Mutating a minibinder against a DUF899 domain-containing protein

Target, a DUF899 domain-containing protein from Pseudomonadota: MVPVEEHFSFTGPEGEVSLVDLFHGRRQLIVYCAMLEPGAAPCQGCSMVMDNIGHNIVHVNARDTTFVFTSPAPQSEIIALQKRMGWHTPWYTDHGRRFADAFDAGKGFAVNVFIRDDDNRVYRTYFTTDRGGELFDTNFRLLDLTPYGRQETWEDSPEGWPQSPPFEWWRMHDEYDR

Starting binder, 76 residues: GVEELLREAERKFREFKRKVREQKRKGKKFSRASKYLLREIYDLILLAFKIAYPEEFPIVEDFQRKLNRFVNEVYR

The predicted pose of the binder on its target:
């Protein structure tokens, strides 16, 4: 565990909050630092994580653990996206990516895990990014069971089924043509 | 400890790199077995983070960054 010495603040729908406040009174915290910049289109990879979390958040909360999203976008853009997608996971504005940059391995998304002690000292306990983030992608685990899998060009599969480049088929869940 | 977990992760990473490079050289697609091997490496990294002392945490981070750079090139 690594002590978190720097103080961080975020903006939620009800105003400014601290890193300790993101725990929502629980002892463990998972923060998904998403790539939503002000005015930018959403990241499809991040949206899959939000879709997969869904109602599972209540099972996580039942074990003294909070899961939240952060991103640089203002609350007005986050709320609009949540309404569009039917998402309810708490999502805070990380102004200028100050928090993500302190803990981010690169310029993409990152997952950071924290605990707090009885004195509200915060410790970082885990970090991942890139393909390490597949932990959150139940949709890929389901596809990996099937003969044709994700149907991506890297993947060895039975002959006669079309494949596409990795990542290029990803959409927001309301954008698939069906 | 962390040192033992990262030695195992490094051995698996060398195996992963060898398989991917051989498959690419032969014009073959990246196998599901290689994907599962990659998952095992990330699991070892997770275990290393869970037991890491503060001074070991950057060592585990640096290993993950090295792995990620190679994996990103594989998916290009």
């Amino acid at each position: 565990m690594v002590p978190v010495e720097e103080h961080f603040s975020f903006t939620g729908p009800e105003g400014e909050v601290s890193l300790v406040d993101l725990f929502h009174g629980r002892r463990q915290l998972i923060v998904y630092c998403a790539m939503l910049e002000p005015g930018a289109a959403p990241c499809q990879g991040c949206s899959m994580v939000m879709d997969n979390i869904g109602h599972n958040i209540v099972h996580v909360n039942a074990r003294d653990t909070t899961f939240v999203f952060t991103s640089p976008a203002p609350q007005s853009e986050i709320i609009a996206l949540q309404k569009r997608m039917g998402w309810h996971t708490p999502w805070y504005t990380d102004h200028g990516r100050r928090f993500a940059d302190a803990f981010d391995a690169g310029k993409g998304f990152a997952v950071n895990v924290f605990i707090r002690d009885d004195d509200n000292r915060v410790y970082r306990t885990y970090f991942t990014t890139d393909r390490g983030g597949e932990l959150f992608d139940t949709n890929f685990r389901l596809l990996d069971l099937t003969p044709y899998g994700r149907q991506e060009t890297w993947e060895d599969s039975p002959e006669g089924w079309p494949q596409s480049p990795p990542f290029e088929w990803w959409r927001m869940h309301d954008e698939y043509d069906r | 400890g962390v040192e033992e977990l990262l030695r195992e992760a490094e051995r698996k990473f060398r195996e992963f790199k060898r398989k991917v490079r051989e498959q690419k050289r032969k014009g073959k697609k990246f196998s599901r077995a290689s994907k599962y091997l990659l998952r095992e490496i990330y699991d070892l990294i997770l275990l290393a983070f869970k037991i890491a002392y503060p001074e070991e945490f950057p060592i585990v981070e640096d290993f993950q960054r090295k792995l990620n750079r190679f994996v990103n090139e594989v998916y290009r």

The site runs from a target strand, R124 to T128, through D130, R131 and E134 to a stretch of loop that includes W154 and P166. The binder meets it with its second and third helices and the loop before the second. Throughout, M1, V2 and residues numbered above 100 are the target's, and all others are the binder's.

Binding has not been measured; every structure and effect here comes from a predictive model. Each variant is built on and compared with the template, the best design so far.

P54S probably improves binding. At the start of the third helix, proline only grazes M1 and V2, whereas serine makes a backbone hydrogen bond with M1. Serine has the amide hydrogen that proline lacks and restricts the backbone less, which may explain the gain. This variant becomes the template.

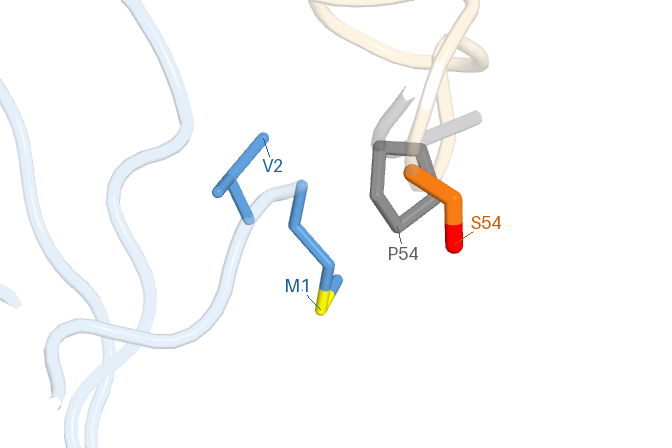
P54S beside target M1 and V2, with the old side chain gray, the new one orange and target residues blue. The close-ups each come from a single predicted structure, whose polar contacts are dashed; the text follows the consensus of the predictions, so the two can differ.

K35Y with R65N gives a predicted gain in affinity. In the second helix, K35 pairs with D144 but sits near the like charge of R150. Tyrosine keeps the packing on W154 and hydrogen bonds to E134 and R150, so a neutral, polar ring plausibly suits these mixed charges. In the third helix, N65 gives up arginine's packing on F127 and makes no lasting contact. Their separate effects are unknown, and both are carried forward.

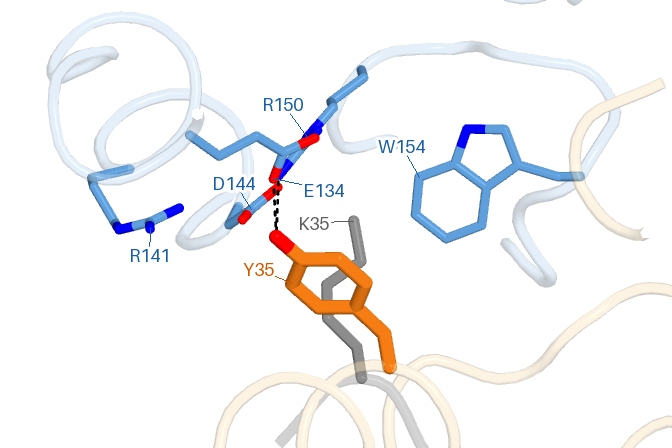
K35Y with target E134, R141, D144, R150 and W154.

The N65R and V71S variant looks, in the model, like a better binder than the template. The restored arginine lies against F127 and forms a salt bridge with D104, despite the nearby positive charge of R124. Further along the third helix, serine keeps valine's contact with R131 and adds a hydrogen bond to its backbone. Either new polar contact could account for the gain, and both mutations enter the template.

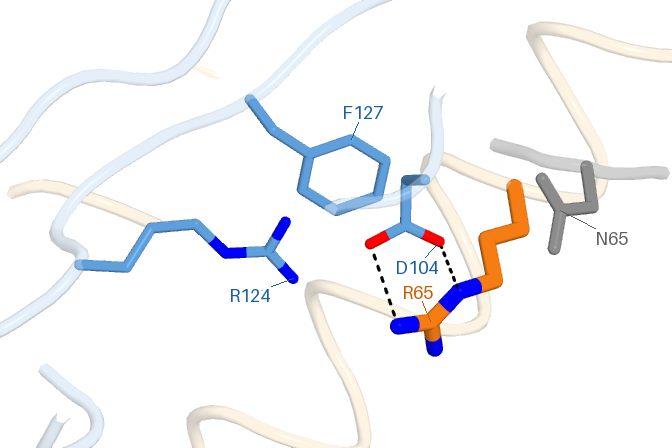
N65R with target D104, R124 and F127.

For F49V with Q64M, the prediction is much weaker binding. F49, in the second helix, rests on Y126 and F127, but the smaller valine reaches only Y126. Q64, in the third, hydrogen bonds to T128 and the F127 backbone, while methionine merely packs along the strand. Lost aromatic cover and unpartnered polar groups are both plausible costs. The template stands.

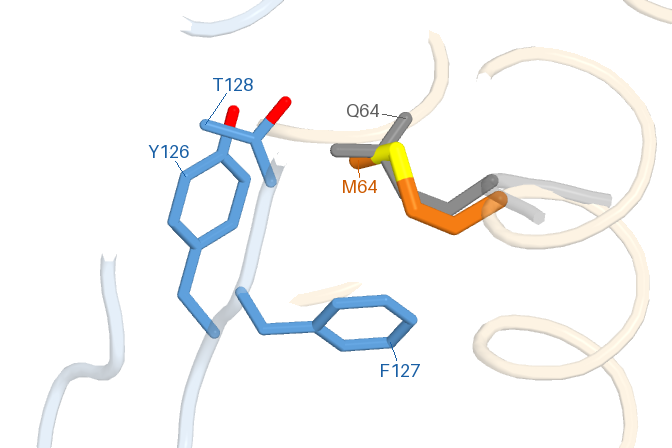
Q64M with target Y126, F127 and T128.

Following A52V and R69L, the binder is expected to hold the target about as strongly as before. Loop position 52 only brushes M1, and position 69 in the third helix only brushes D130, before and after. Such peripheral side chains seem to matter little, and neither mutation is kept.

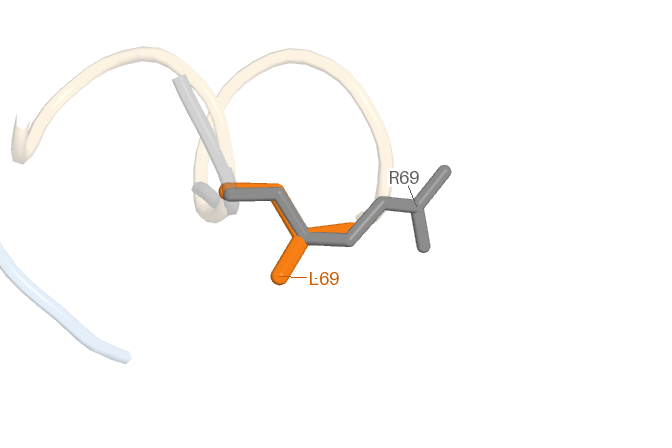
R69L, with no target residue near enough to be drawn.

Y42F probably makes little difference to binding. Phenylalanine at this second-helix position still lies on R131 and G132 but cannot make tyrosine's hydrogen bond to the G132 backbone. The hydroxyl therefore appears dispensable, although new contacts from K29 and N68 may partly compensate. The template keeps Y42.

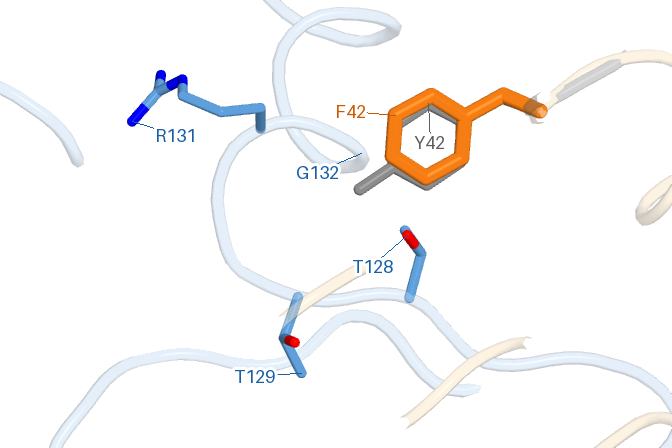
Y42F with target T128, T129, R131 and G132.

R65M with Y75F brings a predicted loss of affinity. Methionine still covers F127 but cannot form the salt bridge with D104. At the end of the third helix, phenylalanine stays on R131 and W154, yet loses tyrosine's hydrogen bond to R131 and its reach to P166 and F167. Either loss may be responsible, and both mutations are dropped.

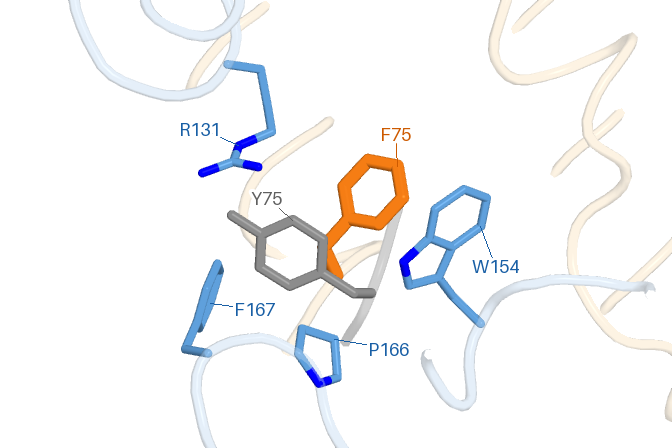
Y75F with target R131, W154, P166 and F167.

The F57Y and R65D variant is modelled as a far worse binder than the template. In the third helix, F57 sits against M1, V2 and T125; tyrosine keeps V2 but trades the others for R124. Aspartate at 65 has no stable partner and replaces the charge that complemented D104. Hydrogen bonds from N68, S71 and N72 also vanish, suggesting that the helix sits less well. The variant is set aside.

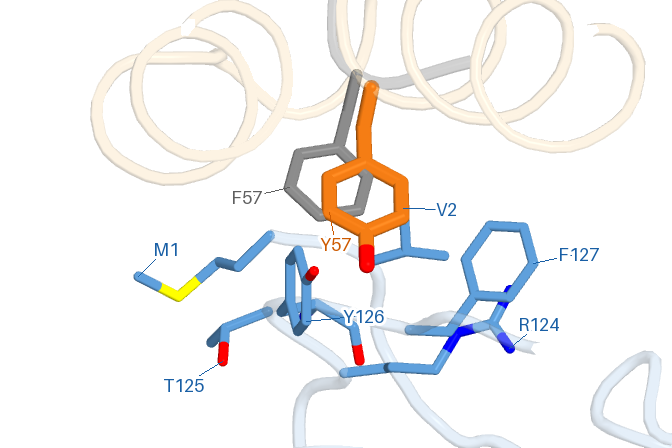
F57Y with target M1, V2 and R124 to F127.

With K29R and L46N, computed binding worsens sharply. Arginine in the binder's loop retains lysine's contact with E155 and hydrogen bond to Q163, but leaves D156. In the second helix, asparagine still touches Y126, as leucine does, and adds a hydrogen bond to it. That bond may not repay the cost of putting an amide in a hydrophobic contact, though L46N is not tested alone. Neither mutation is retained.

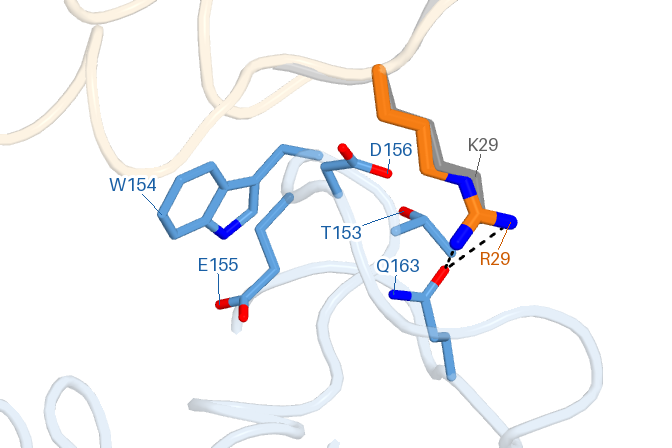
K29R with target T153 to D156 and Q163.

After Y42L and S71Y, the binder is predicted to bind much more weakly. Leucine fails to keep the ring's hold on R131 and G132. Tyrosine at 71 touches R131 but loses serine's hydrogen bond to its backbone, and neighboring N68 and N72 lose hydrogen bonds too. A flat ring at 42 and a small residue at 71 seem to fit better, and the template keeps them.

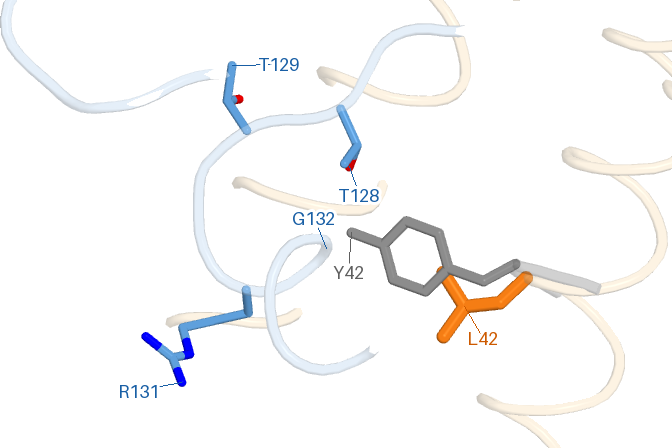
Y42L with target T128, T129, R131 and G132.

D43E with Q64H probably impairs binding severely. Neither acid at 43, in the second helix, engages the target steadily. Histidine at 64 reproduces glutamine's hydrogen bonds to T128 and the F127 backbone, although N68 loses its bond to T128. These contacts do not explain so large a loss. The template is unchanged.

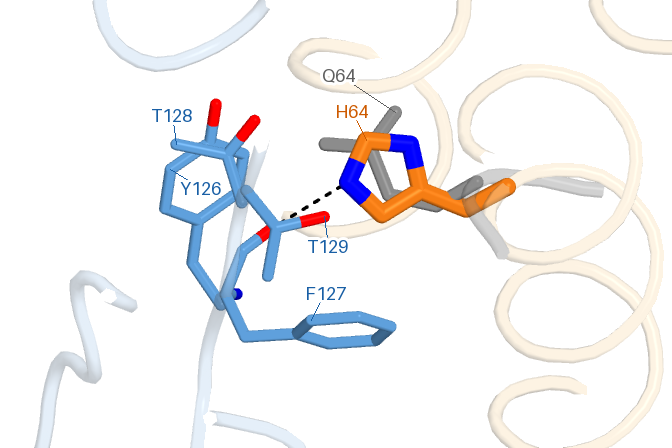
Q64H with target Y126 to T129.

Y42H with N68H yields a large predicted drop in affinity. H42 touches only G132, losing tyrosine's packing on R131 and its hydrogen bond. H68 keeps asparagine's bond to T129 but not its bond to T128 or its packing on D130. S71 and N72 also let go of R131, so the loss may reflect a general loosening around that residue. Both mutations are discarded.

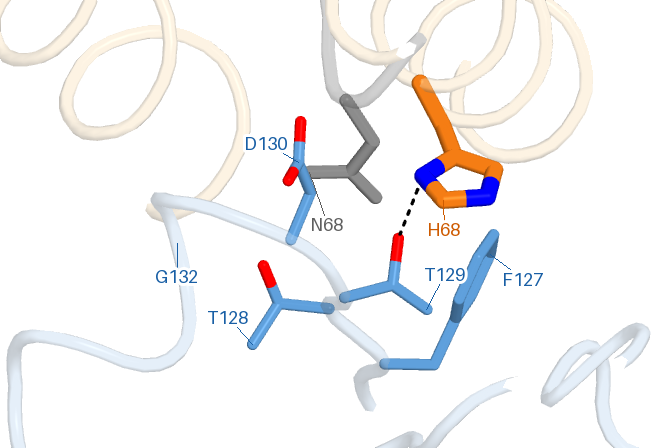
N68H with target F127 to D130 and G132.

The Q64E and S71V variant looks weaker than the template in the prediction. Glutamate still bonds to T128 but, lacking glutamine's side-chain donor, loses the bond to the F127 backbone. Valine likewise stays against R131 without serine's bond to its backbone. Both changes leave target backbone without a former partner, a likely reason for the loss, and neither is adopted.

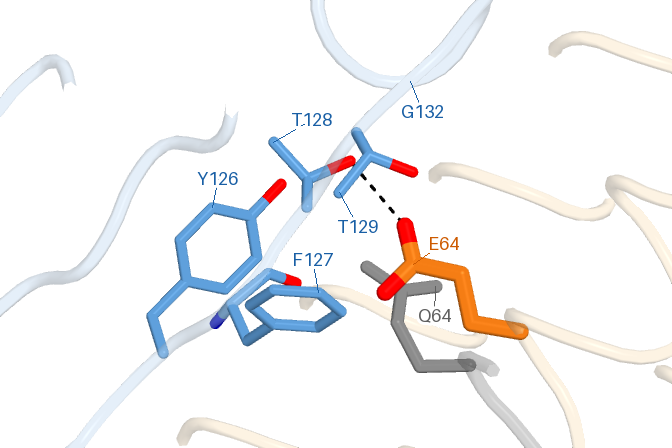
Q64E with target Y126 to T129 and G132.

For K29R with E61Y, modelled binding worsens. This time R29 touches only D156, giving up E155 and the bond to Q163. In the third helix, tyrosine stays on F127 but exchanges glutamate's salt bridge with R124 for a hydrogen bond to D104, while R65 loses its own bridge to D104. The ring may be displacing a useful arrangement of paired charges. The template stays as it is.

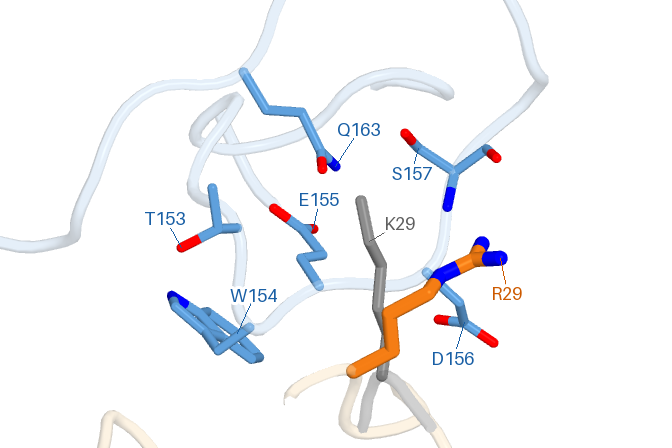
K29R with target T153 to S157 and Q163.

Following F49Y and N68D, binding is expected to be far weaker. Tyrosine keeps Y126 but loses F127, as valine did at 49. Aspartate gives up asparagine's hydrogen bonds to T128 and T129 and puts a negative charge beside D130. Repulsion there is a plausible contributor, though the two effects cannot be separated. Neither mutation goes forward.

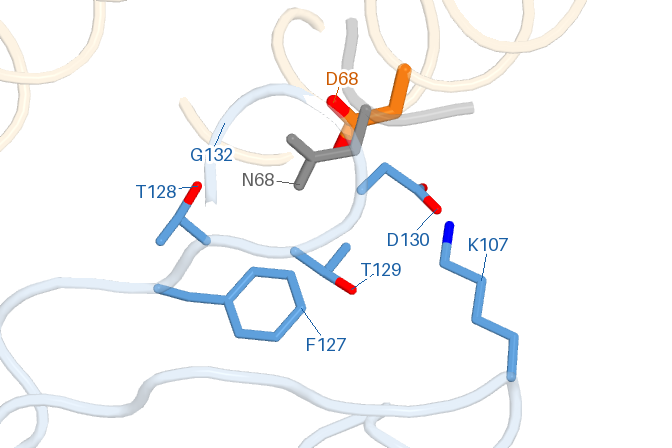
N68D with target K107, F127 to D130 and G132.

R32A probably leaves binding about the same. Arginine, early in the second helix, forms a salt bridge with E155 and hydrogen bonds to the backbone of D144, T146 and P147. Alanine makes none of these contacts, so they alone cannot explain the result. Perhaps they barely repay the cost of immobilizing arginine and stripping away its water. R32 stays in the template.

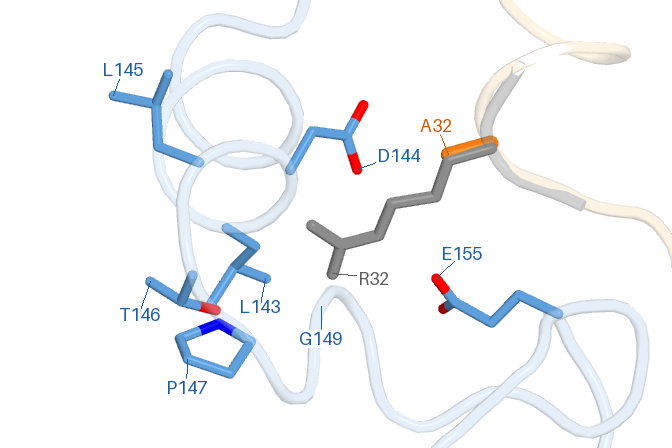
R32A with target L143 to P147, G149 and E155.

R39Y with Y75W produces a predicted gain in affinity. In the second helix, R39 faces the like charge of R141; tyrosine instead packs on R141 and E134 and hydrogen bonds to E134. Nearby, Y35 settles against E134 and Y36 engages D144. W75 covers R131, W154 and P166, without tyrosine's hydrogen bond to R131 or its contact with F167. Relieved repulsion and a broader ring may both help, and the pair joins the template.

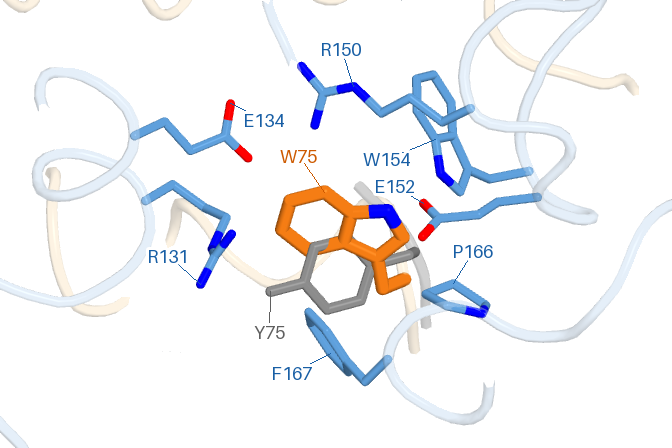
Y75W with target R131, E134, R150, E152, W154, P166 and F167.

The K29M and E61W variant is computed to be a much poorer binder than the template. Methionine packs on T153 and W154 but abandons lysine's contacts with E155, D156 and Q163, and F30 loses its backbone bond with D156. Tryptophan touches V2 and F127 but forfeits the salt bridge with R124. Hydrophobic packing seems a poor substitute for these charged contacts, and the variant is not kept.

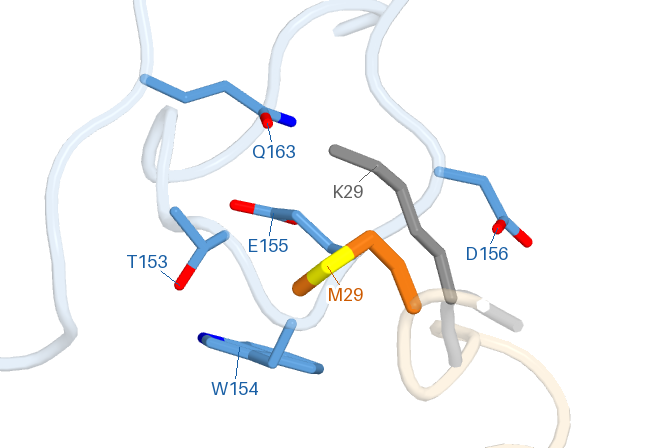
K29M with target T153 to D156 and Q163.

The best design overall carries K35Y, R39Y, P54S, V71S and Y75W, with R65 back as it began. It is predicted to bind far better than the start, and its modelled interface is confident.

Final binder: GVEELLREAERKFREFKRKVREQKRKGKKFSRASYYLLYEIYDLILLAFKIAYSEEFPIVEDFQRKLNRFSNEVWR

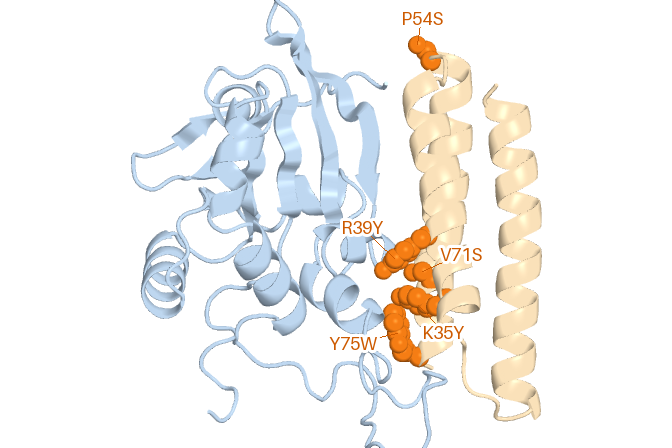
The whole final complex, with the target pale blue, the binder pale orange and side chains that differ from the start as orange spheres.

Most mutations come in pairs, so preferences at single positions are largely inferred. Along the target strand and the adjoining M1 and V2, the predictions favor hydrophobic L46, F49 and F57, with serine over proline at 54. They favor neutral amides at 64 and 68 for hydrogen bonds to F127, T128 and T129, and a small polar residue at 71 for the R131 backbone. Around R131 and W154 they favor aromatics: tyrosine or phenylalanine at 42, tryptophan at 75, and tyrosines at 35 and 39, where positive side chains meet R150 and R141.

Charge appears useful where it complements the target, with E61 against R124, R65 against D104 and K29 beside E155 and D156, next to the backbone pairing of F30. Positions 32, 52 and 69 tolerate the changes tried. The predictions argue against acids at 64, 65 or 68, rings at 61 or 71, a polar residue at 46, leucine or histidine at 42, and the replacements tried for F49, F57 and Q64.